# Minibinder variants against a Burkholderia immunity protein

The target was the double-stranded DNA deaminase immunity protein of Burkholderia cenocepacia.

Target sequence: MYADDFDGEIEIDEVDSLVEFLSRRPAFDANNFVLTFEESGFPQLNIFAKNDIAVVYYMDIGENFVSKGNSASGGTEKFYENKLGGEVDLSKDCVVSKEQMIEAAKQFFATKQRPEQLTWSEL

Starting minibinder sequence: NRFPLPEVTKSYVRDSIAMVEALSDDDADEFIQELHDNIPEGVDEAFVRLLVRTLRRFLAQRKAKNQ

In silico complex, binder last:
Amino acid sequence: MYADDFDGEIEIDEVDSLVEFLSRRPAFDANNFVLTFEESGFPQLNIFAKNDIAVVYYMDIGENFVSKGNSASGGTEKFYENKLGGEVDLSKDCVVSKEQMIEAAKQFFATKQRPEQLTWSEL
Amino acid sequence: NRFPLPEVTKSYVRDSIAMVEALSDDDADEFIQELHDNIPEGVDEAFVRLLVRTLRRFLAQRKAKNQ
Repeated sequence: MYADDFDGEIEIDEVDSLVEFLSRRPAFDANNFVLTFEESGFPQLNIFAKNDIAVVYYMDIGENFVSKGNSASGGTEKFYENKLGGEVDLSKDCVVSKEQMIEAAKQFFATKQRPEQLTWSEL
Repeated sequence: NRFPLPEVTKSYVRDSIAMVEALSDDDADEFIQELHDNIPEGVDEAFVRLLVRTLRRFLAQRKAKNQ
């Protein structure tokens, strides 16, 4: 599986390597991950991570989704696209835990399909 | 209701991918830059930025493989 973050792309062949990779926070206590099996980049998981929270996108040609969290309050949480910044304000309604993000990534690694462990909003 | 319109998002993604696949490398670069600069209504801005990065990666790989 191709896996990209703030520091570049690697190839991941084992779940333990995936979990270790998803723990990396190179800048701002943050990262942005791209996980895909395809050179096209579709389907992918795209993950904003910061501290112990994340926002997860599932992106495919025919369907696109963002994670749905438990928060009902309005407002935004700040994430970063790269290690130089690239600030992105995302709705708190999309925020999930780091643990939920890791379990979702593990399911994508195993099945190559949209993880069922998250609740999703269609884009 | 601030949610994107899924039908708009589906068409936007499909059409953008099809355009990049059909264009030359130089024209595809220009098209992707226009996507970045002209985010349509009814599509999430953060999502468009992720789509643009995905298309740029795809195009870079195609350029590396073109003979």

All structures and outcomes here were predicted rather than measured, and real binding may differ.

## Helix 3 and the target's strands and acidic residues

The first candidate applied R14L/F47I/R49N/R57Y to the starting design, the initial baseline. Binder R14 had grazed target I61, and binder F47 had rested against target Y57, M59, N64 and L123. Binder R49 and R57 had formed salt bridges with target E81 and E9, respectively. Incorporating these mutations was predicted to reduce affinity sharply, and the binder could not be placed reliably. Losing arginines that faced acidic residues was a plausible cause, though no mutation was isolated.

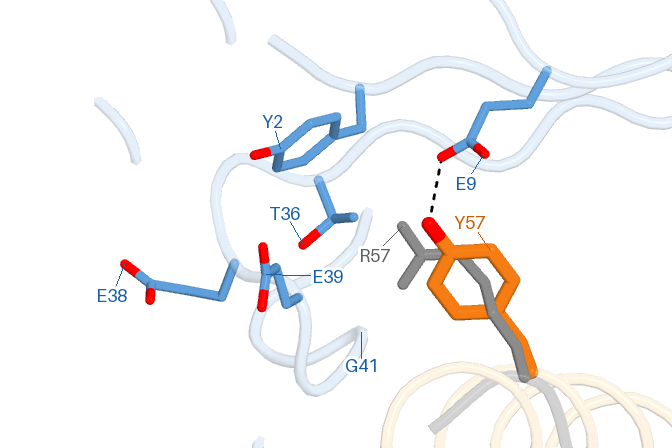
R57Y near target E9 and E39, with the old side chain in gray, the new one in orange and target residues in blue. Throughout, dashed lines are the polar contacts of just the one model drawn; only those that persist from model to model count as bonds in the text.

Next came E21R/A46V/L51V/Q61K. Binder E21 had lacked a steady partner, and binder A46 had only brushed target Y57, V88 and L90. Binder L51 had leaned on target F42, while binder Q61 had just reached target E39. Once these mutations were made, the modelled interaction was strengthened, and this became the baseline. Binder V46 nestled among target F48, Y57, V88 and L90, and binder V51 met target M59. Binder K61 paired with target E9, and binder R21 skimmed target S40. Fuller hydrophobic packing and the added charge pair may both have helped.

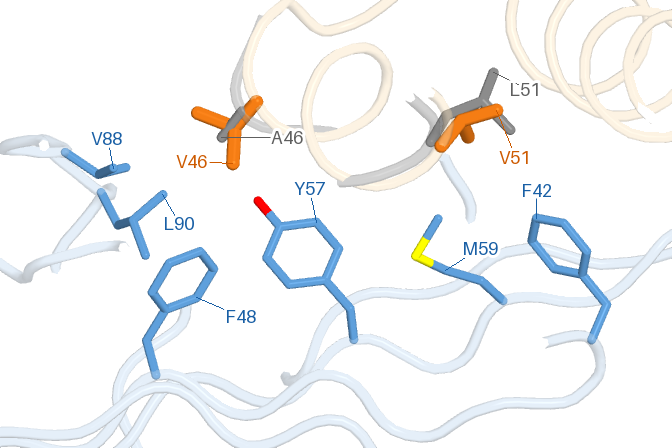
A46V and L51V with target F42, F48, Y57, M59, V88 and L90.

R57K/K65R exchanged one basic residue for another at each position. Binder R57 had engaged target E9 and the backbone of target E39, whose side chain paired with binder K65. In this variant, the binder's predicted hold was essentially unchanged, so the baseline stayed. Binder K57 lost the backbone hydrogen bond but bridged target D4 and E9, while binder R65 kept target E39. Charge seemed to matter more than which residue supplied it.

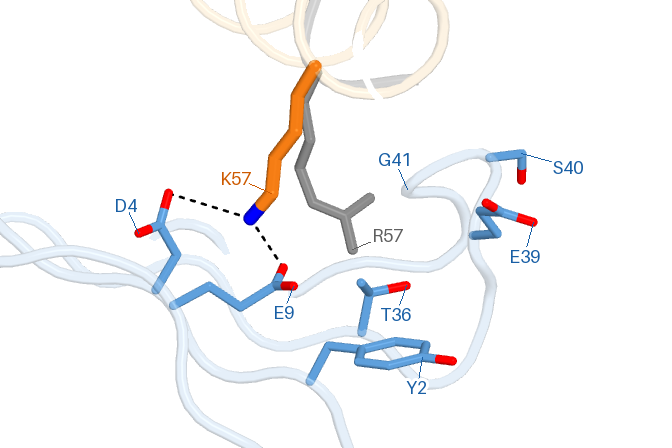
R57K with target D4, E9 and E39.

R49K/T54S/R57K/K65R extended those swaps. Binder R49 had paired with target E81, and binder T54 had lain against target G41 and F42 while hydrogen bonding to target Q44. The variant's computed affinity probably stayed level with the baseline, which was kept. Binder K49, K57 and R65 all maintained salt bridges. Binder S54 lost target G41 but retained F42 and Q44, suggesting that its hydroxyl preserved what mattered in threonine.

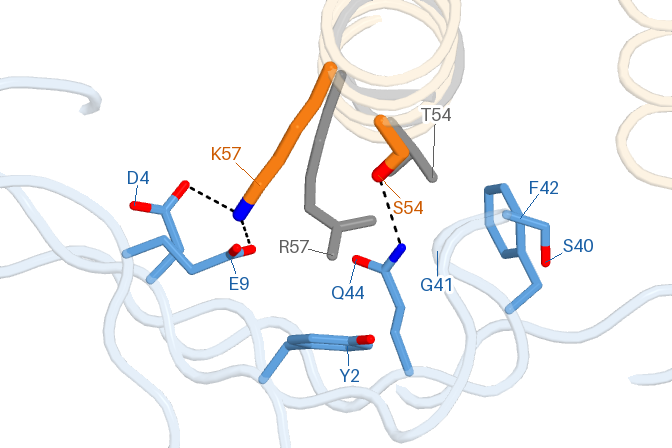
R57K and T54S with target D4, E9, G41, F42 and Q44.

T54S/R57K was then tried without the other swaps, replacing the threonine bonded to target Q44 and the arginine paired with target E9. Incorporating the pair was not expected to alter affinity appreciably, and it was set aside. Binder S54 again bonded to target Q44, and binder K57 reached target D4 and E9. The conserved hydroxyl and charge likely sufficed.

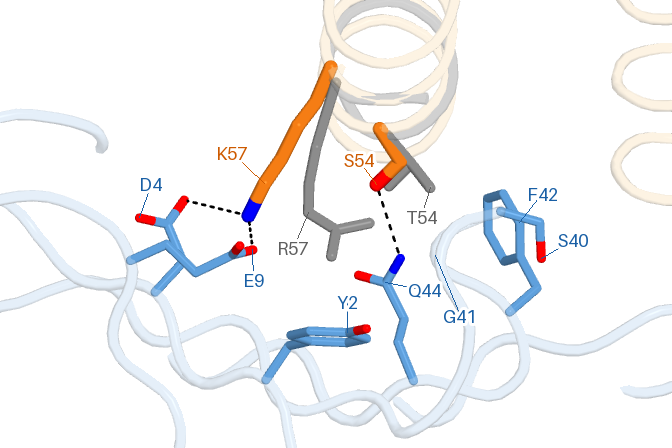
T54S and R57K beside target D4, E9, S40, F42 and Q44.

K65R alone changed the binder lysine paired with target E39. Once it was made, the predicted interaction remained about as in the baseline, which stood. The arginine formed the same salt bridge, so either cation appeared adequate at this end of the helix.

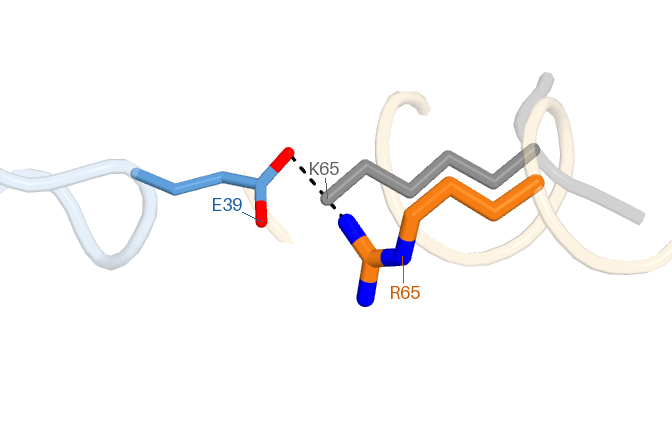
K65R with target E39.

## The surface around target F42, M59 and I61

In F47M/V51Y/T54H/K65E, the original binder F47 had contacted target M59, N64 and L123, and binder V51 had shared target M59. Binder T54 and K65 had held target Q44 and E39, respectively. In this variant, the binder's modelled hold was weaker, and it was dropped. Binder Y51 spread across target F42, M59, I61 and N64, adding hydrogen bonds. However, binder M47 lost target M59, binder H54 traded target Q44 for the S40 backbone, and binder E65 had no lasting partner. These losses, including a charge reversal beside a glutamate, may have outweighed anything tyrosine offered.

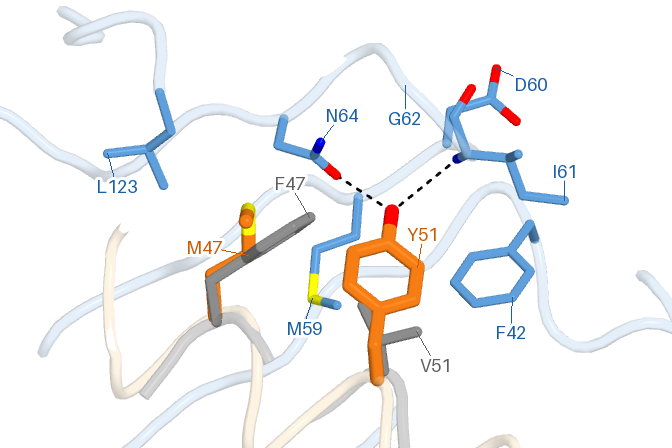
V51Y and F47M with target F42, M59, I61, N64 and L123.

P6Y/I17Q/R21L/T54V followed. Binder P6 had touched target E122, binder I17 had touched target I61, and binder R21 had grazed target S40. Binder T54 had supplied the bond to target Q44. The variant's predicted affinity sank far below the baseline, and it was discarded. The binder shifted, with its Q17 bonding to target D60, G62 and N64, its L21 meeting target F42 and I61, and its Y6 left unengaged. Binder V54 lay against target M59. Its missing hydroxyl may have loosened the original placement, though the other mutations could also have done so.

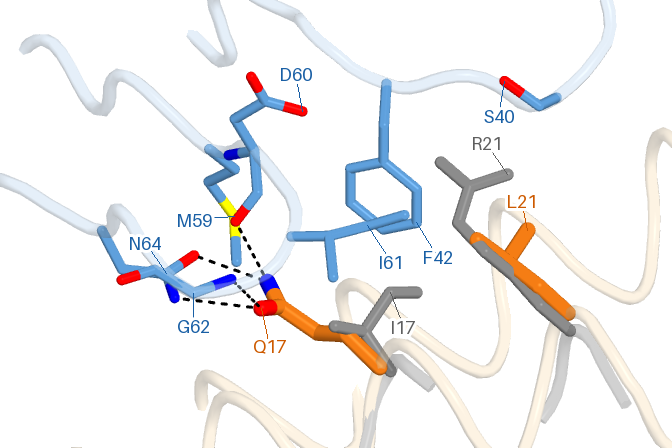
I17Q and R21L with target F42, D60, I61, G62 and N64, the old binder overlaid on the new pose.

F47A/L50I altered the hydrophobic face of helix 3. Binder F47 had covered target M59, N64 and L123, while binder L50 had sat among target N46, F48, Y57 and M59. Incorporating both was predicted to leave affinity about the same, and the baseline remained. Binder A47 scarcely reached the target, whereas binder I50 kept all those partners except target F48. The aromatic ring at binder position 47 thus appeared dispensable.

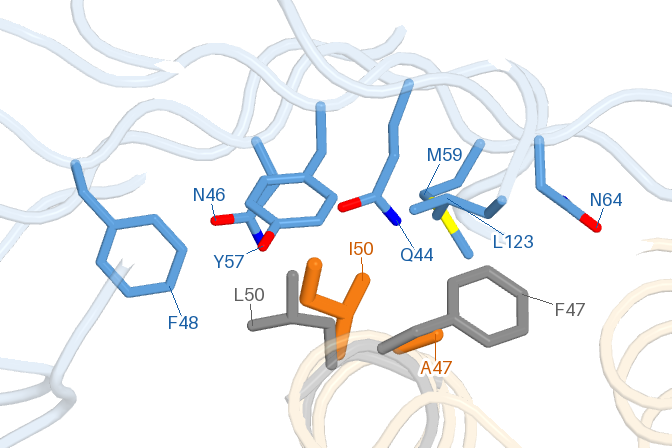
L50I and F47A with target N46, F48, Y57, M59 and L123.

V13F/L50S replaced the same leucine along with binder V13, which had touched target F42 and I61. Once these mutations were made, the computed interaction was severely undermined, and neither was kept. Binder F13 reached target F42, M59, D60 and N64. Binder S50 hydrogen bonded to target N46 but lost target F48 and Y57. A small polar residue probably covered those aromatic rings poorly, although the bulkier phenylalanine could have contributed.

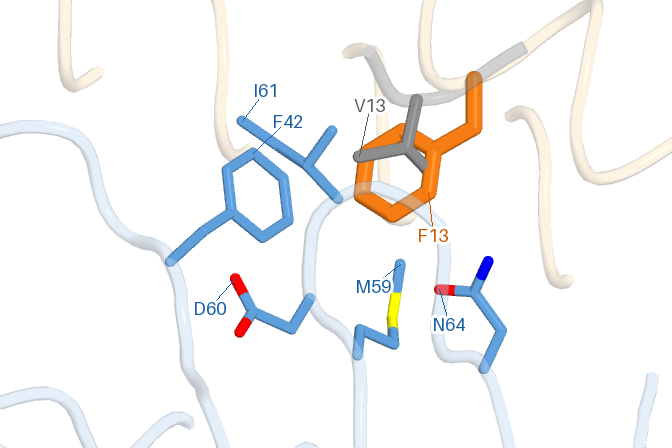
V13F with target F42, M59, D60, I61 and N64.

L50P changed only the leucine seated among target N46, F48, Y57 and M59. In this variant, the binder's predicted hold was far weaker, leaving the baseline in place. No dependable arrangement of the complex emerged. Proline lacks the backbone hydrogen needed within a helix, so it likely distorted helix 3 as well as removing leucine's packing.

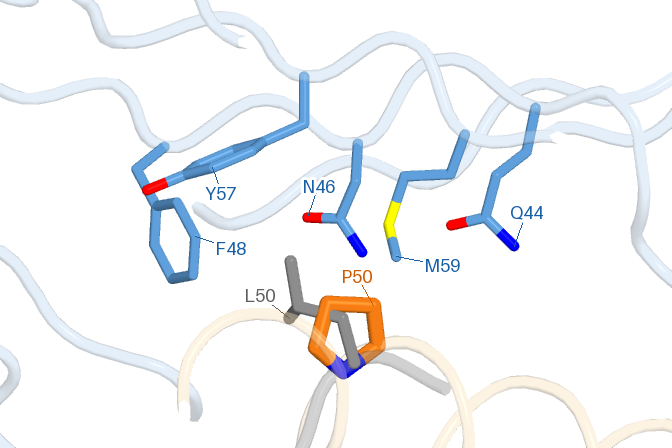
L50P with target Q44, N46, F48, Y57 and M59.

## The target loops at S40 and I61 and the nearby charges

I17D/F47Q/T54Q/F58K spanned helices 1 and 3. Binder I17 had met target I61, and binder F47 had met target M59, N64 and L123. Binder T54 had bonded to target Q44, and binder F58 had lain over target E39 and S40. The variant's expected affinity fell far below the baseline, and it was not retained. Binder D17 disengaged, Q47 bonded to target N64, and binder K58 kept only target S40. Binder Q54 exchanged its bond with target Q44 for one to the S40 backbone. New hydrogen bonds apparently did not repay the lost nonpolar surface.

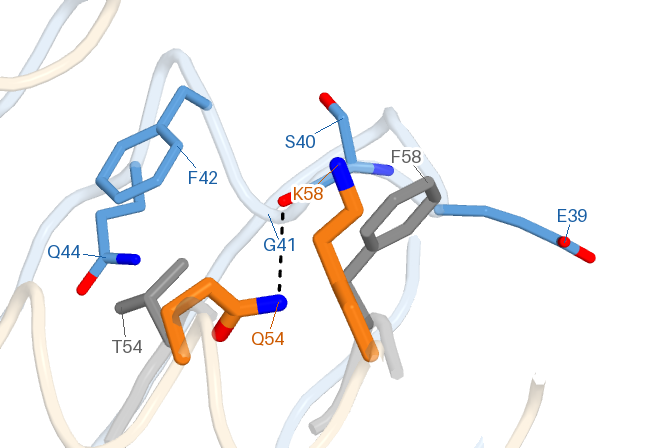
T54Q and F58K with target E39, S40, G41, F42 and Q44.

I17L/K65R replaced the isoleucine touching target I61 and the lysine paired with target E39. Incorporating them was predicted to boost affinity, and both entered the baseline. Binder L17 now rested on target S40, while binder R65 preserved the salt bridge. Because K65R alone had been neutral, the gain probably came from I17L. Leucine branches farther from the backbone and may have fitted this loop better.

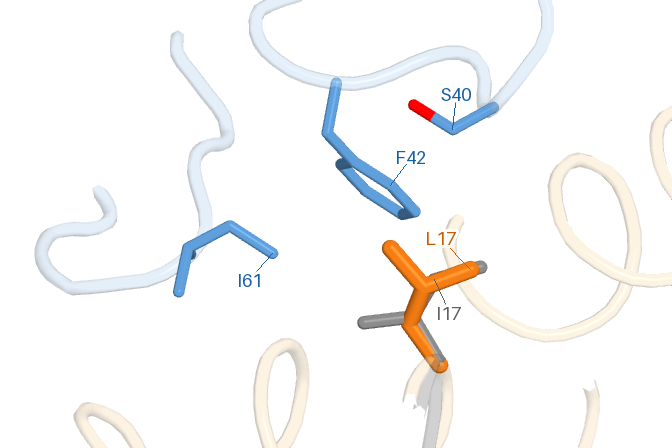
I17L with target S40, F42 and I61.

The next candidate was R14T/R21V/F47L/F58N. Binder R14 had contacted target I61, and binder R21 had brushed target S40. Binder F47 had covered target M59, N64 and L123, and binder F58 had covered target E39 and S40. Once these mutations were made, the modelled interaction was weakened, so the baseline stayed. Binder T14 kept target I61, but binder V21 lost contact and binder L47 lost target L123. Binder N58 bonded to the backbone of target S40 while leaving E39. Losing that position's ring, or positive charge near an acidic target, could have been responsible.

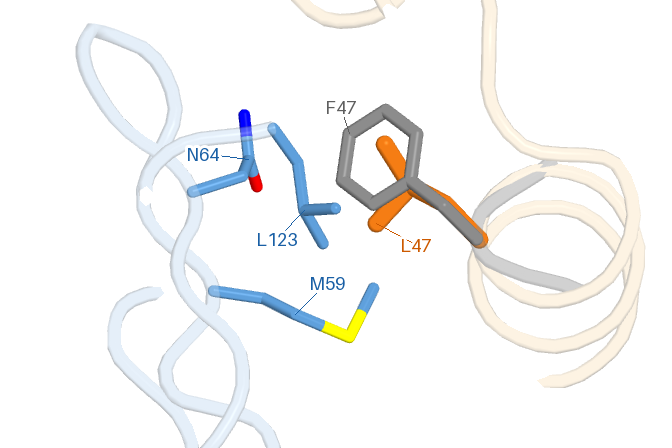
F47L with target M59, N64 and L123.

S11G changed a binder loop residue just before helix 1 that had made no consistent target contact. In this variant, the binder's predicted hold was stronger, and it became the baseline. Binder G11 only grazed target I61, so the contacts did not explain the gain. Glycine's backbone freedom may have eased the turn into the helix.

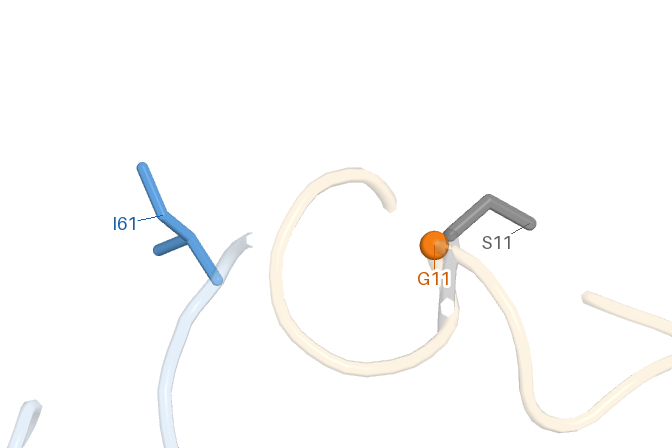
S11G with target I61.

R49V/L55V/R57N/K61L ran along helix 3. Binder R49 had paired with target E81, binder R57 and K61 had paired with target E9, and binder L55 had lightly touched target F42. The variant's computed affinity sank far below the baseline, and it was dropped. The binder's position on the target became uncertain. As in the first candidate, binder positions 49 and 57 had both lost their charge, supporting the inference that their salt bridges helped orient the helix.

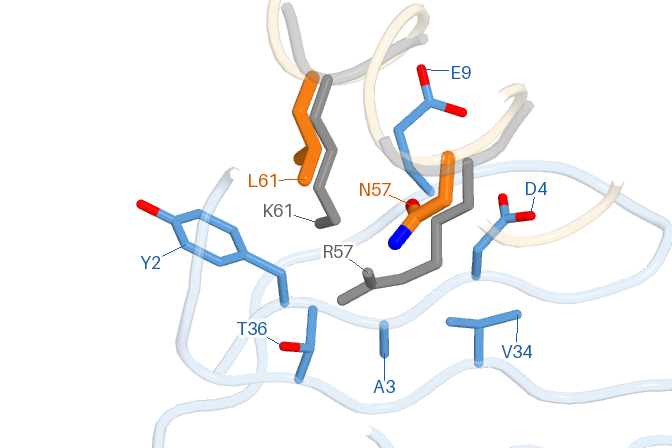
R57N and K61L with target Y2, D4 and E9, the old binder overlaid on the new pose.

In V13I/T54S/R57K/A64R, the original binder V13 had fitted against target F42, D60 and I61. Binder T54 and R57 had held target Q44 and E9, respectively, and binder A64 had lacked a steady partner. Incorporating these mutations was expected to reduce affinity, and they were not adopted. Binder I13 exchanged target I61 for M59, binder S54 and K57 behaved as before, and binder R64 stayed free. Since T54S/R57K had been neutral on an earlier baseline, extra bulk at binder position 13 was a likely cause, though A64R was not excluded.

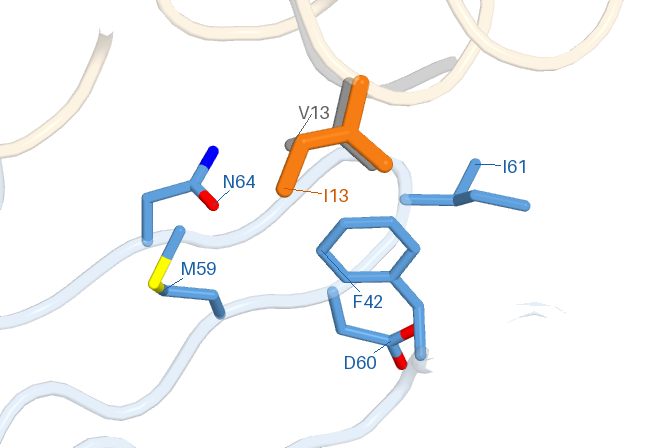
V13I with target F42, M59, D60, I61 and N64.

## The whole interface

The best design carried S11G/I17L/E21R/A46V/L51V/Q61K/K65R. It was predicted to bind far better than the start, with a confidently modelled interface.

Final sequence: NRFPLPEVTKGYVRDSLAMVRALSDDDADEFIQELHDNIPEGVDEVFVRLVVRTLRRFLAKRKARNQ

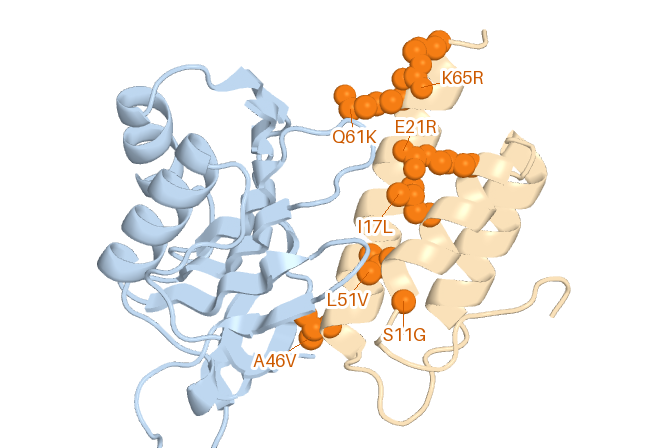
The final complex, with the target in pale blue, the binder in pale orange and side chains differing from the start as orange spheres.

The predictions favored an intact helix 3 presenting aliphatic side chains to the target's strands. Binder V46 and L50 covered the patch around target F48 and Y57, with binder V51 against target M59. Isoleucine was tolerated at binder position 50, alongside alanine at 47. Binder position 54 suited threonine or serine, whose hydroxyl reached target Q44, and the leading designs retained binder F58 over target E39 and S40.

Around this core, they favored lysine or arginine at binder positions 49, 57, 61 and 65, facing target E81, E9 and E39. In and before helix 1, they preferred glycine at 11, a compact valine at 13 and leucine at 17.

The clearest thing to avoid was proline at binder position 50. Combined mutations also argued against removing or reversing the positive charges, losing the hydroxyl at binder position 54, enlarging 13, or placing polar residues at 17, 50 and 58.